Client: The target is a bacterial DUF3387 domain-containing protein: MAKEMLDLADKENEMGLTNEEMAFYDALTKPQVVKDLYTNDQLIGITKELTEQLRKSRTIDWEKTESARAGMRRMIKRVLKKYDYPPEGDEEAMTTVIQQCEMWTDNI

The starting antibody Fv, numbered sequentially along its heavy (HC) and light (LC) chains, is: VH: EVQLVESGGGLVQPGGSLRLSCAASGFTFSVHSMVWVRQAPGKGLEWVAFIQSYLLNTYYADTMKGRFTISRDNSKNTLYLQMNSLRAEDTAVYYCTRLSPGRFHLDVWGQGTLVTVSS VL: DIQMTQSPSSLSASVGDRVTITCSASSSVKLIYWYQQKPGKSPKPWIYRTSKLYSGVPSRFSGSGSGTDFTLTISSLQPEDFATYYCQHGGNNPGTFGQGTKVEIK

This is the structural model for those sequences.
């Protein structure tokens, strides 16, 4: 990956999110009902906390062991529960967010 | 238990100032946007000021006209309302309220603190 | 700003009556919220997301509507339902409240 593309991925947009963080934001907001129930400030806050926790807990081999993946999923759920996410009736949104977190770790 | 407790209300002369405080407990204060809502005697509900949870932007109803300042101290789990240049029309019960994440409504209310502005 | 208009402003009804309160928005809104306030008390969350009852709210209450027109209905009015009911829309900023509907029981 070219250095220039990495630099562009690190720049923050008008919401204060990098391109990398926008991928998590997009996953969180994939169900339309989330955009109806959360303010952008709350969604940005969830996005930033989630990515910060993923960066802190990441290991080179976390995705290769069942124990490490289970630990990551528990952390994701704990962060989301603090914000009462997902909304009632949209529990499948949790799976989408977990998949995005796993894809992010795989593509570093 | 989730709780909001207001303080700092009282009797004040027109042109005076008051600072209201709201102590929060039983929840993660820093992830909730907070709203001050007031109710004049015998009248309906009117939101006064709003502060975001993460970006900390502040918003005010037009009727405040720059006289009120909302702030928060997340390390003390406390919300504030600085009220300056008070008028008789500001006489009301002032409620501290929490904006629910994922419900987008005011899901927790304090008991209110009475502000009376008169000579 | 979206204005919320409640109707009626007040009503009196007998125990057992069906009561309907309306809330009209000046432009289309997706979701609204209802609060119950008894005299001398702070408002309580009552109905959220237009139609869902908050924990502890009796099943005789219901909410419905879409677009600009929303209702709160009490299927069989009880003495403890004496209160003022407020609607509110939600968005990125706090929405305005309706002016309230006072329900009195004879």
């Amino acid at each position: 990956m070219a250095k220039e593309m990495l630099d562009l991925a690190d720049k923050e947009n008008e919401m204060g999110l990098t391109n990398e963080e926008m991928a998590f934001y997009d996953a969180l907001t994939k169900p339309q009902v989330v955009k109806d129930l959360y303010t952008n400030d709350q969604l940005i806050g969830i996005t930033k906390e989630l990515t910060e926790q993923l960066r802190k807990s990441r290991t080179i081999d976390w995705e290769k062991t069942e124990s490490a993946r289970a630990g990551m999923r528990r952390m994701i759920k704990r962060v989301l529960k603090k914000y009462d996410y997902p909304p009632e009736g949209d529990e499948e949104a949790m799976t989408t967010v977990i998949q995005q977190c796993e894809m992010w770790t795989d593509n570093i | 238990e989730v709780q909001l407790v207001e303080s700092g209300g009282g009797l004040v002369q027109p042109g005076g100032s008051l600072r209201l405080s709201c102590a929060a407990s039983g929840f993660t204060f820093s992830v909730h946007s907070m709203v001050w809502v007031r109710q004049a005697p015998g009248k309906g509900l009117e939101w006064v000021a709003f502060i975001q949870s993460y970006l900390l932007n502040t918003y005010y109803a037009d009727t405040m006209k720059g006289r009120f300042t909302i702030s928060r101290d997340n390390s003390k789990n406390t919300l504030y309302l600085q009220m300056n240049s008070l008028r008789a029309e500001d006489t009301a019960v002032y409620y501290c309220t929490r904006l629910s994440p994922g419900r987008f409504h005011l899901d927790v209310w304090g008991q209110g603190t009475l502000v009376t502005v008169s000579s | 700003d979206i204005q919320m208009t409640q109707s009626p402003s007040s009503l009196s009804a007998s125990v057992g009556d069906r009561v309907t309160i309306t809330c009209s928005a000046s432009s289309s809104v997706k979701l609204i919220y209802w609060y119950q306030q008894k005299p001398g008390k702070s408002p309580k969350p009552w109905i959220y997301r237009t139609s869902k009852l908050y924990s502890g709210v009796p099943s005789r209450f219901s909410g419905s509507g879409s677009g600009t027109d929303f209702t709160l209905t009490i299927s069989s009015l009880q003495p403890e339902d004496f209160a003022t009911y407020y609607c509110q829309h939600g968005g990125n900023n706090p929405g305005t409240f309706g002016q309230g509907t006072k329900v009195e029981i004879k």

Consultant: All structures and binding effects here are computed predictions rather than measurements.

Client: The first trial is LC L31P, at a leucine that grazes the target's L37. Is binding predicted to be unaffected?

Consultant: No, it is predicted to drop. Proline makes no lasting target contact and may distort CDR-L1. The starting design remains our template, the best so far.

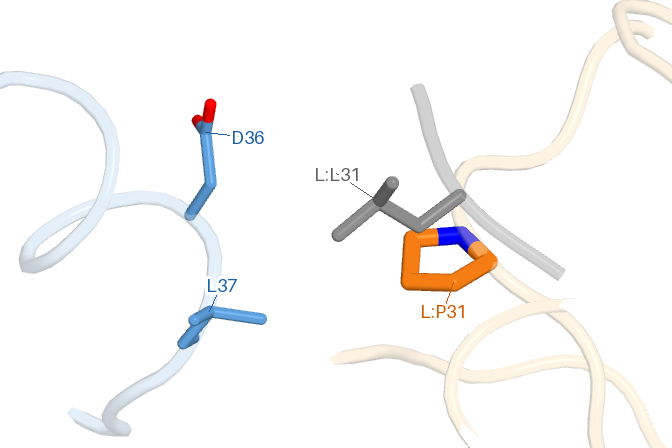
LC L31P, with the old side chain gray, the new one orange, and target residues D36 and L37 blue. The close-ups each come from a single predicted structure, whose polar contacts are dashed; a bond that most other predictions lack is treated as absent in the text.

Client: Next come HC S33A and HC S53Y. The first serine brushes the target's D41, and the second hydrogen-bonds to it through backbone and side chain. Is the predicted effect positive, negative, or null?

Consultant: Strongly negative. No reliable pose emerges, so contacts cannot explain the loss, and neither substitution can be singled out.

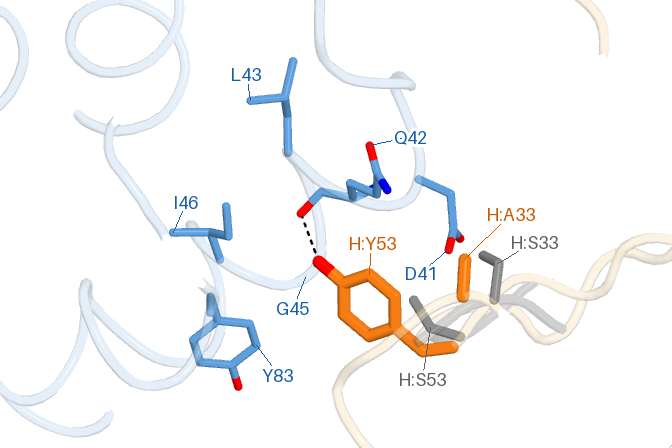
HC S33A and HC S53Y near target D41, Q42 and Y83.

Client: HC F104 rests against the target's L37 and T39. Does HC F104D make a better binder?

Consultant: No, a far worse one in the prediction, with no dependable pose. Burying a carboxylate beside the target's leucine is probably costly.

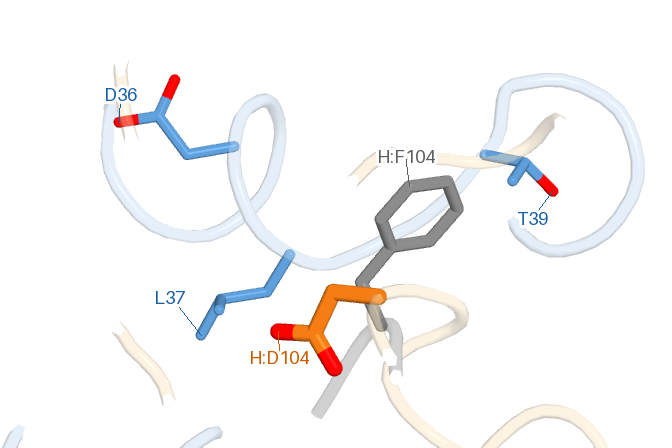
HC F104D laid onto the template's pose, beside target D36, L37 and T39.

Client: HC Y54 lies against target I44, G45 and K48, its backbone bonding to D41. Is binding better with HC Y54R plus HC F104Y, at the ring touching target L37 and T39?

Consultant: No, it is expected to be much worse, and the pose is uncertain. Arginine may be repelled by target K48, or the added hydroxyl may fit poorly.

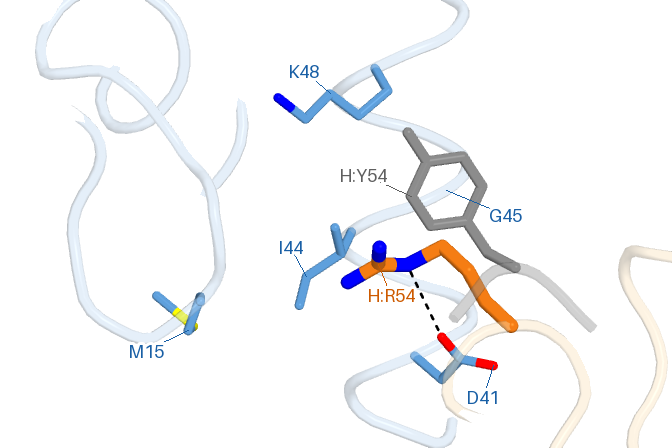
HC Y54R among target M15, D41, I44, G45 and K48.

Client: HC Q52 touches target D41, and HC S53 hydrogen-bonds to it. Would HC Q52E with HC S53A leave binding unaffected?

Consultant: No, predicted binding rises, and this becomes the template. Alanine keeps the backbone bond and the pose shifts. HC Y54 trades packing on target K48 for D41, HC L55 gains target N40 and I44, and HC V31 leaves target K82 and Y83. The glutamate sits against the like-charged D41, so the repacking may outweigh some repulsion.

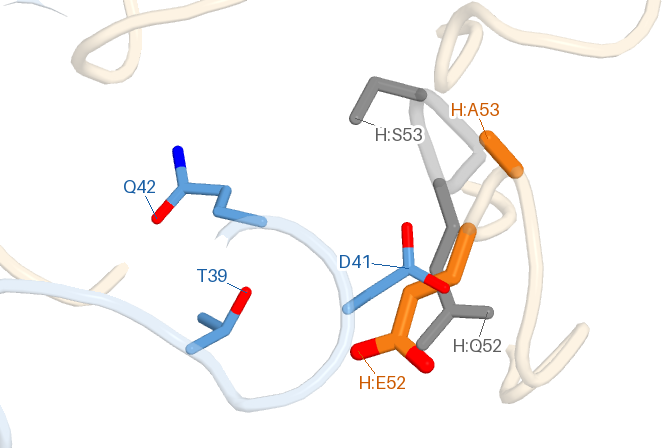
HC Q52E and HC S53A near target T39, D41 and Q42.

Client: HC L56 skims target D41, while LC R49 forms a salt bridge with target D84. How does HC L56Q with LC R49G affect affinity?

Consultant: The computed effect is about null, so the template stays. Glutamine still skims D41, and glycine loses the bridge. A new one between LC K52 and target E88 may compensate.

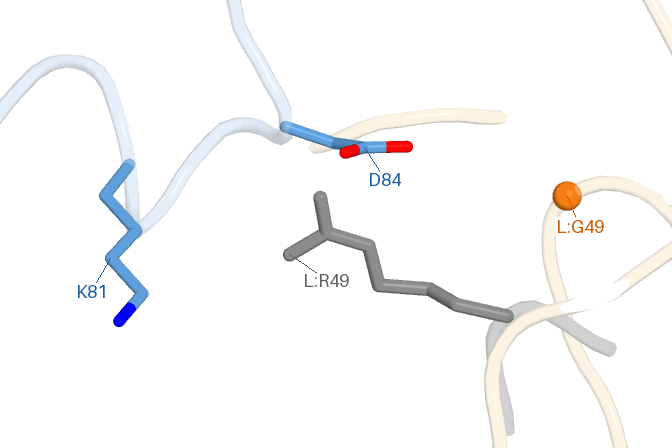
LC R49G with target K81 and D84.

Client: HC F104 now leans on target T39. Does HC F104I improve the binder?

Consultant: No, it is predicted to be much the same and is not kept. Isoleucine holds the T39 contact, suggesting that an aromatic ring is unnecessary here.

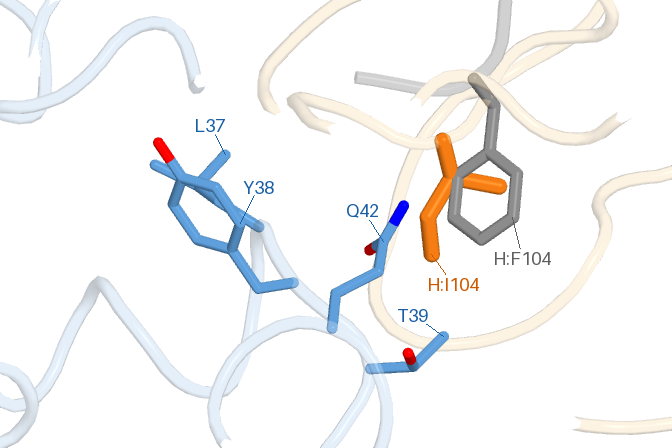
HC F104I beside target L37, Y38, T39 and Q42.

Client: The HC G102 backbone bonds to target Q42, and HC F104 touches target T39. Is binding better with HC G102A and HC F104M?

Consultant: No, modelled binding is about the same, and the template stands. Alanine touches target Y83 instead, while methionine reaches T39 and Q42. Another hydrophobic side chain seems acceptable at HC 104.

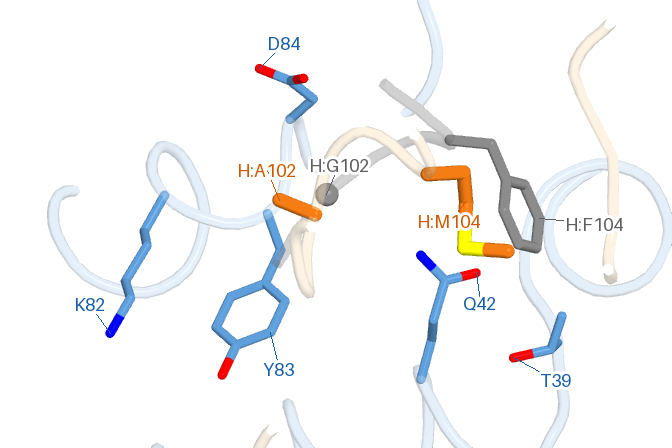
HC G102A and HC F104M near target T39, Q42 and Y83.

Client: HC P101, in CDR-H3, sits against target K82 and Y83. Would HC P101L leave binding unchanged?

Consultant: No, it is predicted to strengthen, and the leucine joins the template. It keeps both contacts, and the backbones of HC S100, L101 and R103 now bond to target Q42, replacing the bond from HC G102. HC R103 also gains a salt bridge to target D84. Removing proline frees a backbone NH and probably lets the loop settle around Q42.

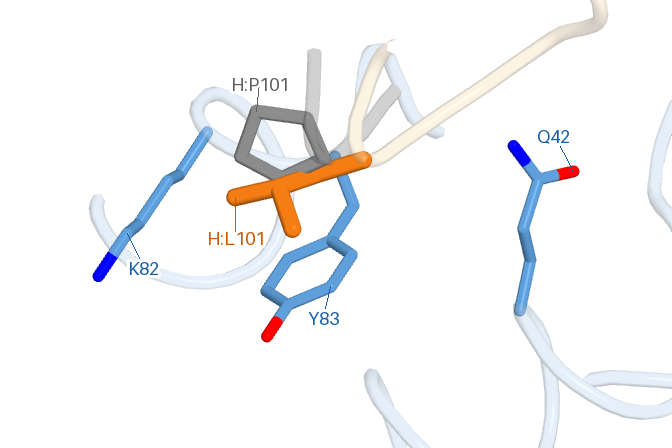
HC P101L with target Q42, K82 and Y83.

Client: HC A53 bonds to target D41 through its backbone. HC R103 touches target L37, hydrogen-bonds to Y38, Q42 and P86, and pairs with D84 and E88. What is the effect of HC A53Y with HC R103Q?

Consultant: Negative, by prediction. In a shifted pose, tyrosine keeps the backbone bond and touches target D41, Q42 and Y83, while glutamine makes only a backbone bond to L37. The lost salt bridges are a plausible cause, though the tyrosine may contribute.

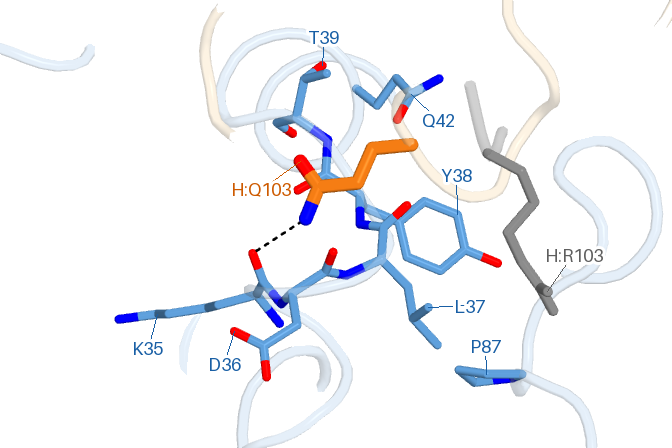
HC R103Q near target L37, Y38 and Q42.

Client: HC E52 abuts target D41, and HC Y54 covers target D41, I44 and G45. Do HC E52M and HC Y54N make a better binder?

Consultant: No, the model gives a far worse one, with no trustworthy pose. Any relief of charge repulsion may be outweighed by losing the ring, but the two effects are not separated.

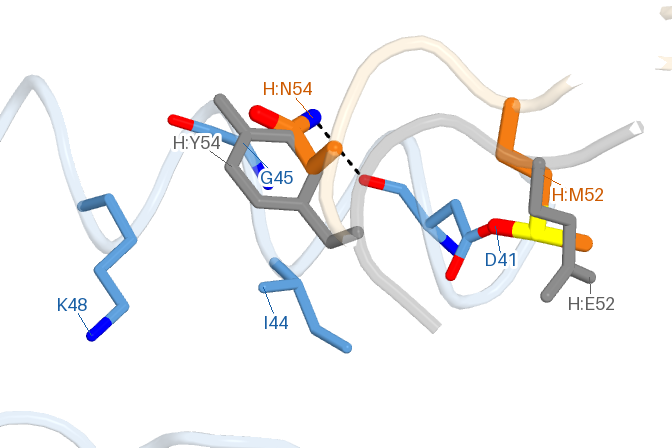
HC E52M and HC Y54N by target D41, I44, G45 and K48.

Client: Is binding better with HC Y54S alone, replacing that same ring over target D41, I44 and G45?

Consultant: No, predicted binding is far worse, again without a settled pose. This isolates the tyrosine. It probably lies across the flat patch that G45 leaves on the target helix, which serine is too small to cover.

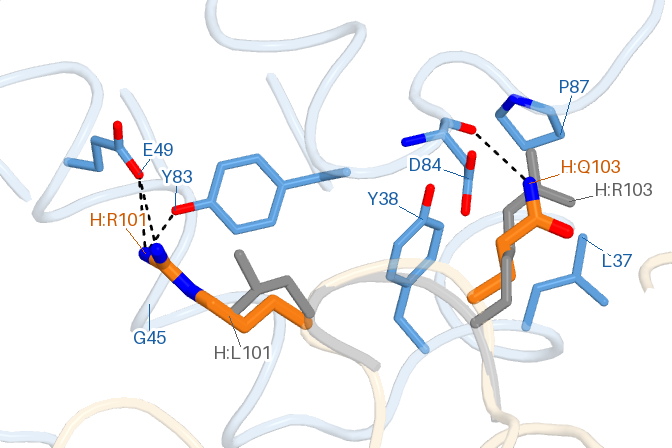
HC L101R and HC R103Q near target L37, Y38, E49, Y83 and D84.

Client: Taking the trials in order, HC L101R with HC R103Q comes just before that serine substitution. The leucine touches target K82 and Y83, and the arginine pairs with target D84 and E88. Would this pair leave binding unaffected?

Consultant: No, it is expected to drop. The new arginine pairs with target E49 and bonds to Y83, but lies near the positive K82. Glutamine keeps packing on target L37, Y38 and D84 without salt bridges. Either charge change could be responsible. Neither this pair nor HC Y54S enters the template.

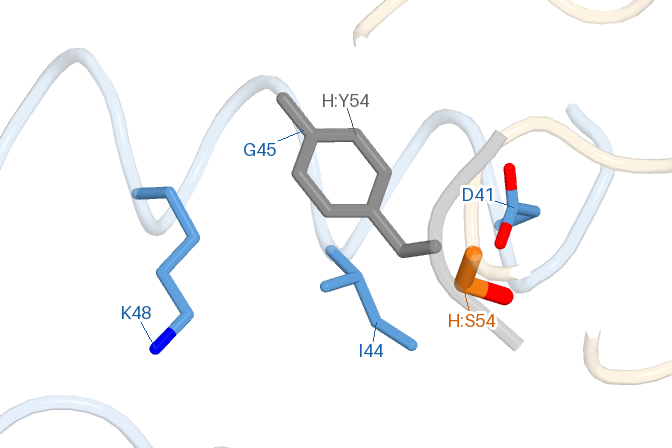
HC Y54S laid onto the template's pose, with target D41, I44, G45 and K48.

Client: HC E52N changes the glutamate against target D41, and HC R103I the arginine bridging target D84 and E88. Is their joint effect positive, negative, or null?

Consultant: Strongly negative in the prediction. Asparagine still touches D41, and isoleucine keeps only target L37 and Y38. LC R49 also loses its bridge to target E88. Losing this polar network probably matters, though HC R103I is not tried alone.

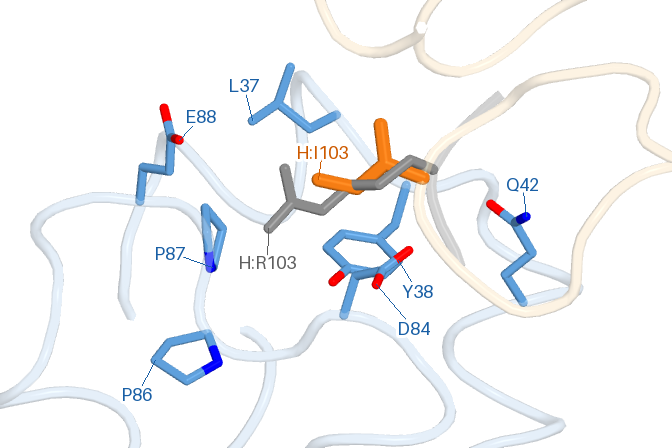
HC R103I among target L37, Y38, Q42, D84 and E88.

Client: HC F104 touches target T39, while LC G95 has no stable target contact. Do HC F104I and LC G95I make a better binder?

Consultant: Yes, they are predicted to, and both are kept. HC I104 nestles against target L37, Y38 and T39, and HC L99 gains target Q42, although LC N92 loses its bonds to target K35 and D36. LC I95 makes no lasting target contact. Since HC F104I alone is neutral on an earlier template, LC I95 or the reshaped CDR-H3 may help indirectly.

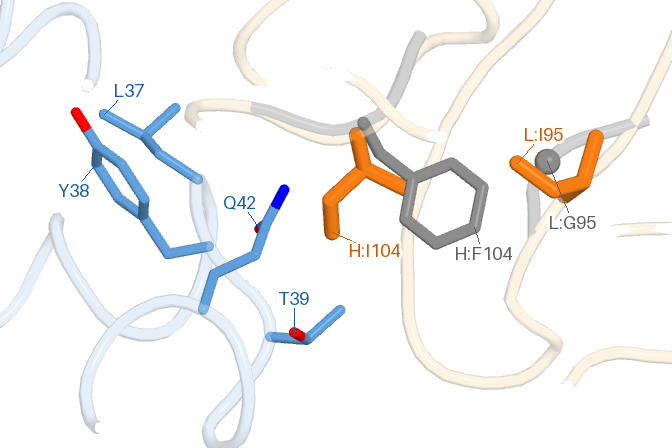
HC F104I and LC G95I with target L37, Y38, T39 and Q42.

Client: Which design is best overall?

Consultant: The one carrying HC Q52E, S53A, P101L and F104I with LC G95I. It has a confidently modelled interface and is predicted to bind far better than the start: VH: EVQLVESGGGLVQPGGSLRLSCAASGFTFSVHSMVWVRQAPGKGLEWVAFIEAYLLNTYYADTMKGRFTISRDNSKNTLYLQMNSLRAEDTAVYYCTRLSLGRIHLDVWGQGTLVTVSS VL: DIQMTQSPSSLSASVGDRVTITCSASSSVKLIYWYQQKPGKSPKPWIYRTSKLYSGVPSRFSGSGSGTDFTLTISSLQPEDFATYYCQHGGNNPITFGQGTKVEIK

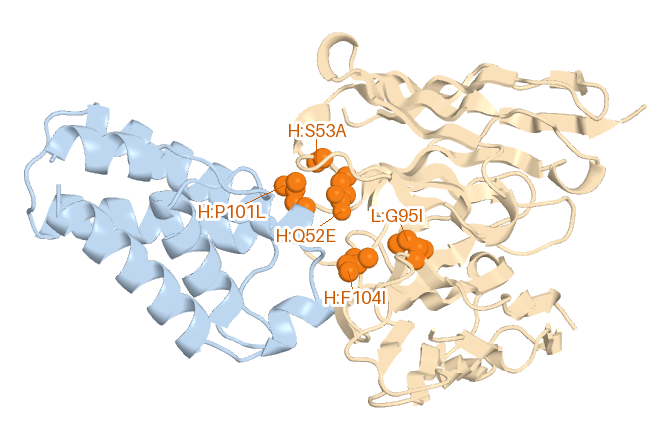
The final complex, with the target pale blue, the binder pale orange, and substituted side chains as orange spheres.

Client: What does this target want from a binder?

Consultant: The predictions favor two anchors. In CDR-H2, the backbone of HC 53 to 55 holds target D41, while tyrosine at HC 54 covers target I44, G45 and K48. Glutamate at HC 52 and alanine at HC 53 are favored as a pair.

In CDR-H3, the backbone holds target Q42, and leucine at HC 101 meets target K82 and Y83. HC 103 favors arginine, which reaches target D84 and E88, and HC 104 suits a hydrophobic side chain such as isoleucine, phenylalanine or methionine.

The predictions argue against aspartate at HC 104, proline at LC 31 and a small residue at HC 54. Every variant that replaces HC R103 or puts tyrosine at HC 53 also fares worse, though always alongside another substitution.